The target is the leucine-rich repeat domain of a disease resistance R13L4/SHOC-2-like protein from Malvoideae. The site lies near its C-terminus, where a β-strand runs beside a short helix.

Target sequence: MPRSSHLRVLCLSGYCIDELPHQIGGLIRLRYFNLSHTRIKSLPDSLGSLINLQTLILHGCKNLIKLPRAIGNLLNLHVLDLTDTVNLTEMPMHIGNLKNLQILSKFVVQKDGGPNIGELKGLLHLRKELSIRGLQNVVDTRDARECILKDKQGLDSLELQWSHRGHGTNDRQ

Starting binder, a 71-residue miniprotein: MEEEKYIEIKITGFENLEELREKIKEVVLKFEIDILKMTVKINLKKKEATLYVPESGIGSNPEEAKKYLKN

This is the structural model for those sequences.
């Protein structure tokens, strides 16, 4: 284990990094991890070992395509900043387990697989901004819209996006 | 989607998101908006919403839509 296993704050913002070593999971006391504006394409599954992590900043990680499912294990997470992650197409399963989450800037509804949009029901403390993309992929749009919007009193703004292709959900209006 | 311009349609005067949903439906029907091309931005504190729709997503009266304010 690296001697820096006591490290609580790690900021690599703006560094030219494509990937993190698996050994990052040895930083078990880490509470704040900033990877903003890096070239990260993915995060290692060992990220799930960072059980004390409270803040994960991925703002402007334009090459990031998906998040590891292990993020659903980070039960102390309060901030997951996904602003300007323009290529992100997959959300981790069980994101609804992150009951302490206050900042979740983006949620992507996948056509196949991925978390159901209903997982947002459990995220009662969301604040500031949330962008929901891929709403054309929601199977039961009425229930999902009502459940998500009803309990999100702390949000300042909400952005909703559909694809350019016409598919079945609008026929229930 | 060459030369695609977006039209912004402002919606105000709602007390809650259910009222906003009804106002959006009225606007969508009025201009025959393709909702799959629409983006909705909602300021929940000011109770203001903006529909962003490309001109190709407006089915009728695009010039009226450019000036329209729903309240």
């Amino acid at each position: 284990m690296p001697r820096s296993s006591h490290l609580r704050v790690l900021c690599l913002s703006g560094y030219c990094i494509d990937e993190l070593p698996h050994q990052i999971g040895g930083l078990i006391r880490l509470r704040y991890f900033n990877l903003s504006h890096t070239r990260i394409k993915s995060l290692p599954d060992s990220l799930g070992s960072l059980i004390n992590l409270q803040t994960l900043i991925l703002h402007g990680c334009k090459n990031l395509i998906k998040l590891p499912r292990a993020i659903g294990n980070l039960l102390n997470l309060h901030v997951l900043d996904l602003t300007d992650t323009v290529n992100l197409t997959e959300m981790p399963m069980h994101i609804g387990n992150l009951k302490n989450l206050q900042i979740l800037s983006k949620f992507v509804v996948q056509k196949d697989g991925g978390p159901n949009i209903g997982e947002l029901k459990g995220l009662l403390h969301l604040r500031k901004e949330l962008s929901i993309r891929g709403l054309q992929n929601v199977v039961d749009t009425r229930d999902a819209r009502e459940c998500i919007l009803k309990d999100k009193q702390g949000l300042d703004s909400l952005e909703l996006q559909w694809s350019h292709r016409g598919h079945g959900t609008n026929d229930r209006q | 989607m060459e030369e695609e311009k977006y039209i912004e349609i402002k919606i105000t005067g709602f007390e809650n998101l259910e009222e906003l949903r009804e106002k959006i439906k009225e606007v969508v029907l009025k201009f025959e908006i393709d909702i799959l091309k629409m983006t909705v931005k909602i300021n929940l504190k000011k109770k203001e919403a903006t529909l962003y729709v490309p001109e190709s997503g407006i089915g009728s009266n695009p010039e009226e839509a450019k000036k329209y304010l729903k309240n």

All structures and binding effects described here were computed, and none was measured. Residues numbered above 100 belong to the target, and all others to the binder.

In the starting model, the binder's second strand paired with the target's strand, with backbone hydrogen bonds from V40 to L160, I42 to L158 and, in the following loop, L44 to D156. Its first helix faced target R145 and L149. Each candidate was compared with the parent, the best design up to that point.

## Candidate 1: K25E

K25, in the first helix, had no lasting contact with the target. K25E was probably a neutral change for predicted binding. The glutamate found no partner either, which may explain why reversing the charge mattered so little.

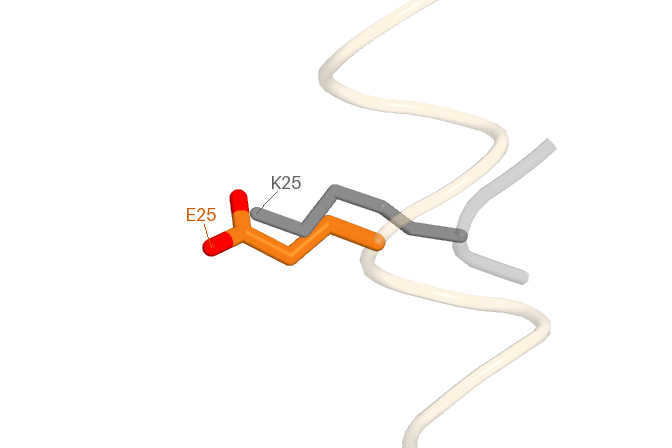
K25E, with no target residue near enough to draw; close-ups show old side chains in gray, new ones in orange and target residues in blue. Here and below, any dashes link polar atoms that lie close in one sampled model; some don't hold up in repeat predictions, and the text doesn't count them.

## Candidate 2: K25E/I35P

The same charge reversal was combined with proline at loop residue I35, which had rested against target N170. Given K25E/I35P, the candidate was expected to bind less well than the parent. P35 only grazed W162, and E25 remained unpaired. Since K25E alone was neutral, the proline was the likelier cause, perhaps by stiffening the loop unfavorably.

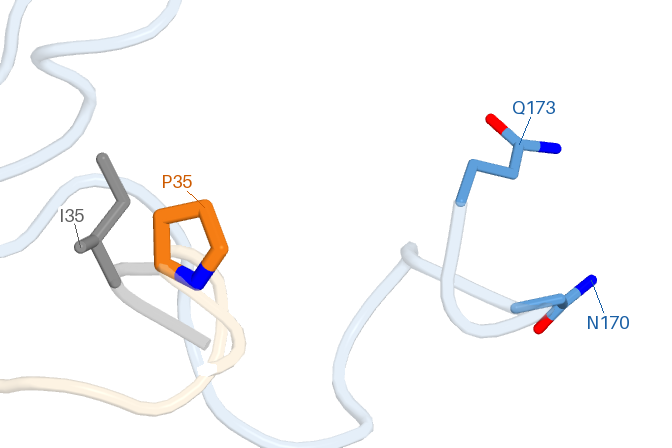
I35P with target N170 and Q173.

## Candidate 3: L17Y/L36Y/L44Y/K45Q

L17 had packed against target L149, while L36 brushed Q136 and W162 through H164. L44 lay along L155, D156 and S157, and K45 against D156. The prediction for this set was strongly affinity-reducing. No reliable bound arrangement emerged. Three bulky tyrosines may have crowded the interface, but no single substitution could be blamed.

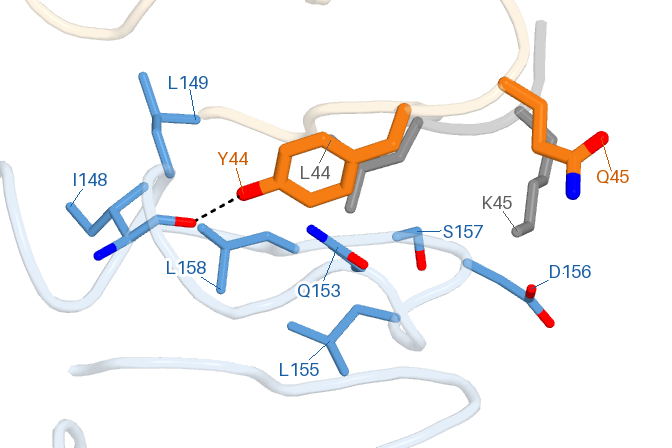
L44Y and K45Q with nearby target residues, including L155, D156 and S157.

## Candidate 4: K37H

K37, at the start of the second strand, had lightly touched target H164. K37H was predicted to make a much worse binder. The model could no longer place the binder with confidence, suggesting that this position tolerated a ring poorly despite the lysine's slight contact.

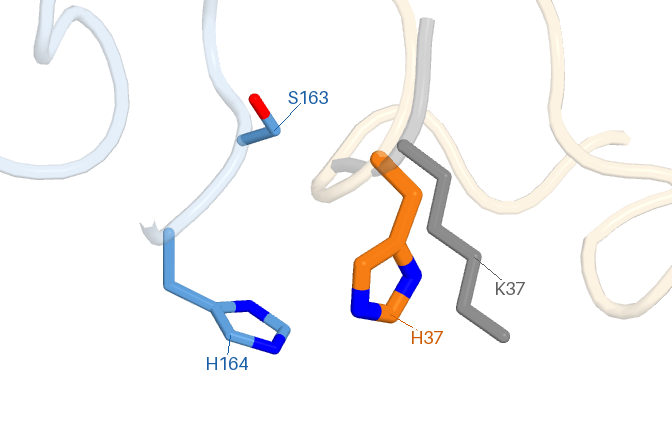
K37H with target S163 and H164.

## Candidate 5: E32K/N43D/V53I/G57Q

Of these four residues, only N43 had reached the target, just brushing D156. With E32K/N43D/V53I/G57Q, expected binding fell far short of the parent's. The binding geometry became uncertain. An effect on the binder's own fold was possible, but the contacts offered no explanation.

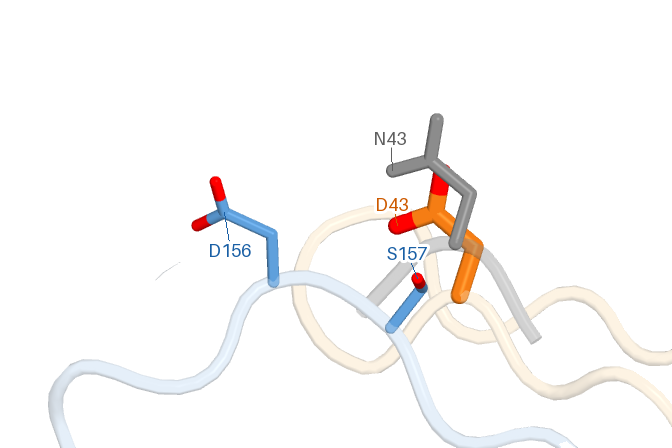
N43D with target D156 and S157.

## Candidate 6: R21L/K37G

R21 had held its positive charge near target R145, and K37 had grazed H164. The pair was predicted to enhance affinity, and this candidate became the parent.

L21 packed against R145, replacing a repulsion with a contact. G37 and M38 both gained backbone hydrogen bonds to W162, and I35 settled against that tryptophan. Glycine plausibly let the strands pair over a longer stretch, although this comparison could not divide the credit between the substitutions.

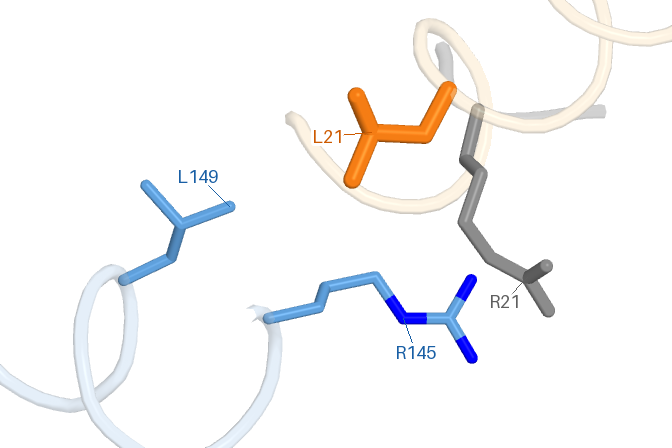
R21L with target R145 and L149.

## Candidate 7: K25E

In the new parent, K25 still had no stable partner on the target. K25E was again a probable neutral change in the prediction. This time E25 formed a salt bridge with R145, but K45 lost its bridge to D156 and L44 its packing against S157. The gain and losses may have cancelled.

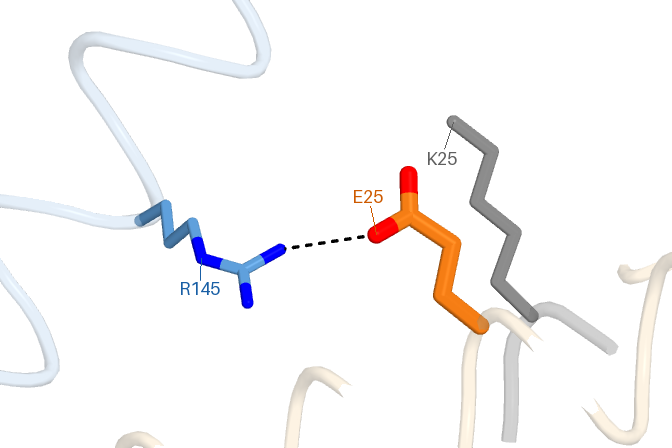
K25E with target R145.

## Candidate 8: K25E/V53I

Neither K25 nor V53, in the third strand, had engaged the target. Given K25E/V53I, the candidate was expected to roughly equal the parent. E25 again paired with R145, while I53 made no contact. An exposed salt bridge often yields little, because both charges give up favorable interactions with water.

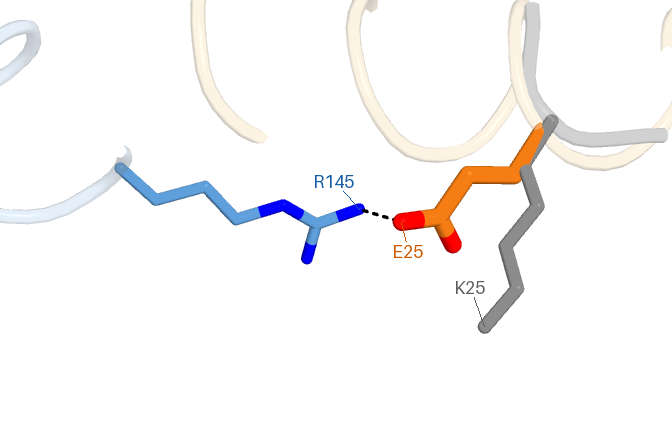
K25E with target R145.

## Candidate 9: M38F

M38 had packed against target W162 and hydrogen-bonded to its backbone. M38F was predicted to reduce affinity sharply. Phenylalanine kept both interactions, so the contacts did not account for the drop. A rigid ring may have fitted this space less well than flexible methionine.

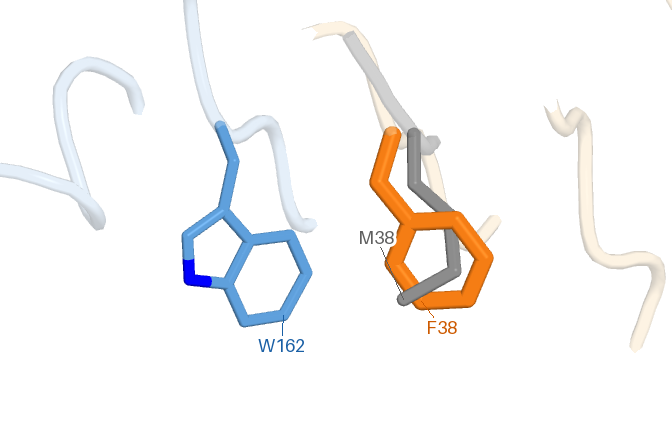
M38F with target W162.

## Candidate 10: L20A

L20, in the first helix, had made no steady contact with the target. By the prediction, L20A was probably a better binder, and it became the parent. A20 made no contact either, and L44 lost its packing against D156 and S157. Any benefit was presumably indirect, perhaps through how the helix sat against the binder's own sheet.

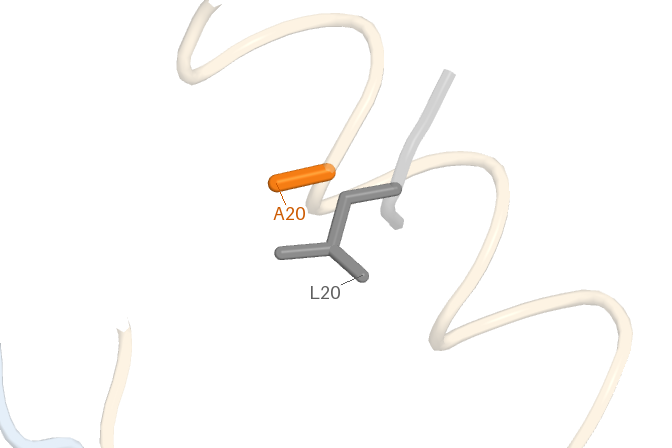
L20A, with no target residue near enough to draw.

## Candidate 11: L21N/N43D

L21 had packed against target R145 and L149, and N43 had skimmed D156 and S157. With L21N/N43D, binding was expected to match the parent's. N21 kept only the L149 contact, D43 remained peripheral, and L17 gained packing against K152. Position 21 apparently did not require a hydrophobic side chain.

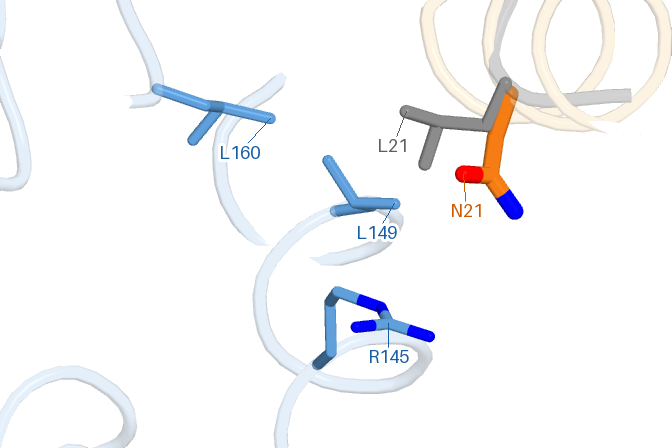
L21N with target R145, L149 and L160.

## Candidate 12: L21R/V40I/N43D/K45E

L21 had lain against target R145 and L149, and V40 had hydrogen-bonded to the L160 backbone. N43 had brushed D156 and S157, and K45 had packed against D156. The combination was predicted to be strongly affinity-reducing.

I40 kept the hydrogen bond and added packing against W162, but R21 lost contact with R145 and L44 with L155. E45 put a negative charge beside D156. Charge mismatch was a plausible cause, though none of the substitutions was isolated here.

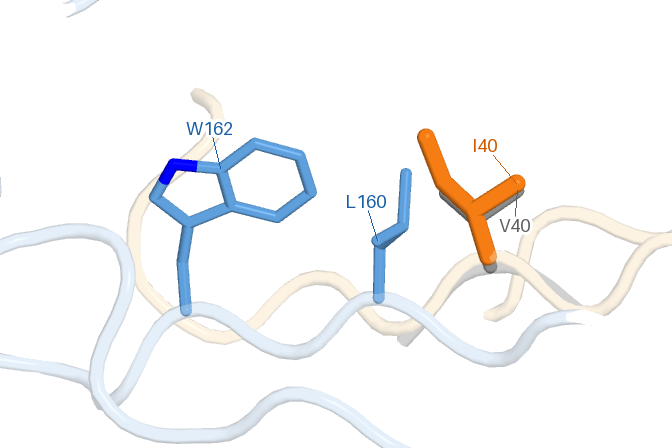
V40I with target L160 and W162.

## Candidate 13: E22D/K25E/L29A/I35P

E22 had formed a salt bridge with target R145, and I35 had packed against W162. K25 and L29 had no lasting target contacts. Together the substitutions gave a better predicted binder, and all four passed into the next parent.

D22 and E25 both paired with R145, a good match for its positive guanidinium group, while A29 touched no target residue. P35 packed against W162, which it had only grazed in candidate 2. Proline may have suited the loop once G37 was present, but its own contribution remained unknown.

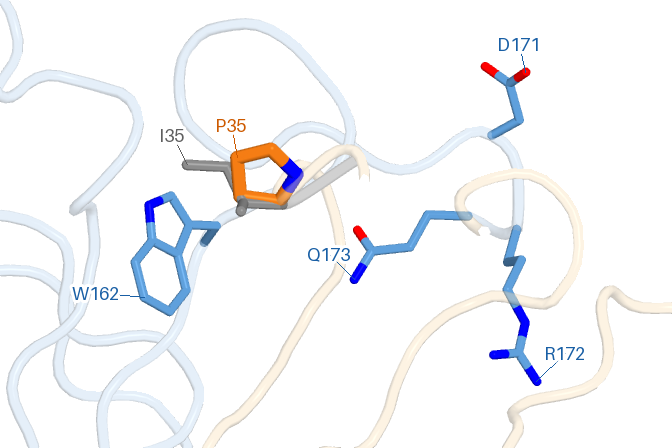
I35P with target W162, D171, R172 and Q173.

## Candidate 14: N43D

N43 had made only glancing contact with target D156 and S157. Given N43D alone, the candidate was expected to bind about as well as the parent. D43 touched the same residues just as lightly, probably too little for its charge to matter.

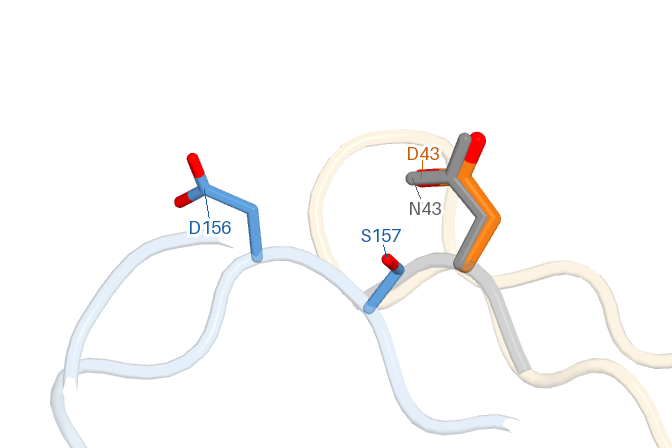
N43D with target D156 and S157.

## Candidate 15: G37A

G37 had formed backbone hydrogen bonds with target W162 and S163. The prediction for G37A was a large loss of affinity. A37 lost both bonds and merely brushed H164, while P35 came away from W162. Lysine had also lacked these bonds, and histidine had fared badly. The likely lesson was that close pairing here needed either the absence of a side chain or glycine's backbone freedom.

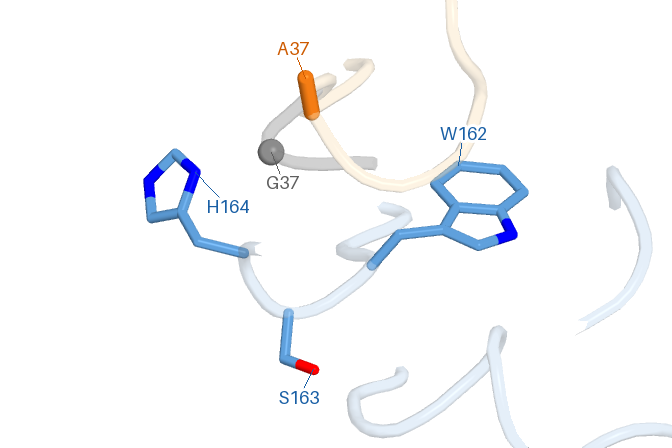
G37A with target W162, S163 and H164.

## Candidate 16: N61D

N61 sat in a loop with no steady target contact. N61D was probably neutral for modelled binding. The aspartate also stayed clear of the target, so its charge presumably had little to act on.

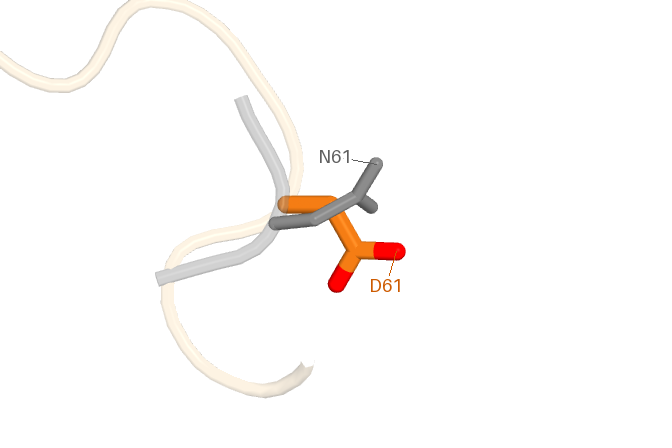
N61D, with no target residue near enough to draw.

## Candidate 17: K67G/L69T

K67 and L69, near the binder's C-terminus, had not engaged the target. With K67G/L69T, the candidate was expected to surpass the parent, and both substitutions were kept. Neither new residue contacted the target, so the interface did not explain the gain.

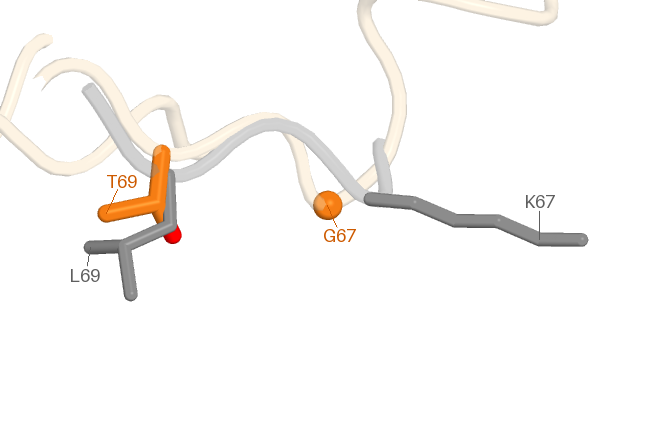
K67G and L69T, with no target residue near enough to draw.

## The resulting design

Candidate 17 was the best overall, carrying L20A/R21L/E22D/K25E/L29A/I35P/K37G/K67G/L69T. Its predicted binding was far better than that of the starting design, and its interface was modelled with confidence.

Final sequence: MEEEKYIEIKITGFENLEEALDKIEEVVAKFEIDPLGMTVKINLKKKEATLYVPESGIGSNPEEAKGYTKN

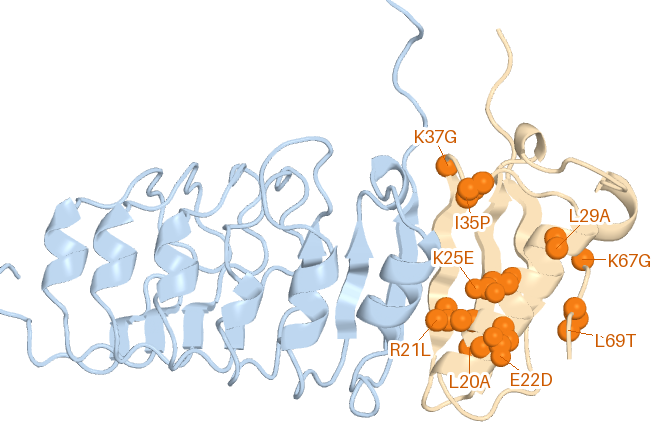
The whole final complex, with the target in pale blue, the binder in pale orange and side chains that differ from the start as orange spheres.

## What the target wants from a binder

Above all, the predictions favored extended backbone pairing with the target's strand: G37 with W162 and S163, M38 with W162, V40 with L160, I42 with L158 and L44 with D156. Glycine was preferred at 37, and methionine over phenylalanine at 38. Nonpolar P35, M38 and V40 packed against target W162, while T39 and K41 lay against E159. At the ends of the strand, K45 paired with D156, and E4, Y6 and P54 met H164.

Against the target's helix, the favored design placed L17, E18 and L21 on L149, with acidic residues at 22 and 25 facing R145. An uncharged residue seemed to suit position 21, and the E25 salt bridge brought no predicted gain by itself. Smaller residues away from the interface, most clearly A20, were also favored, for reasons the contacts did not reveal.

The predictions argued against any side chain tried at 37 and an aromatic ring at 38. On weaker evidence from combined substitutions, they also discouraged several bulky tyrosines at the interface, a positive charge beside target R145 and a negative charge at 45 beside target D156.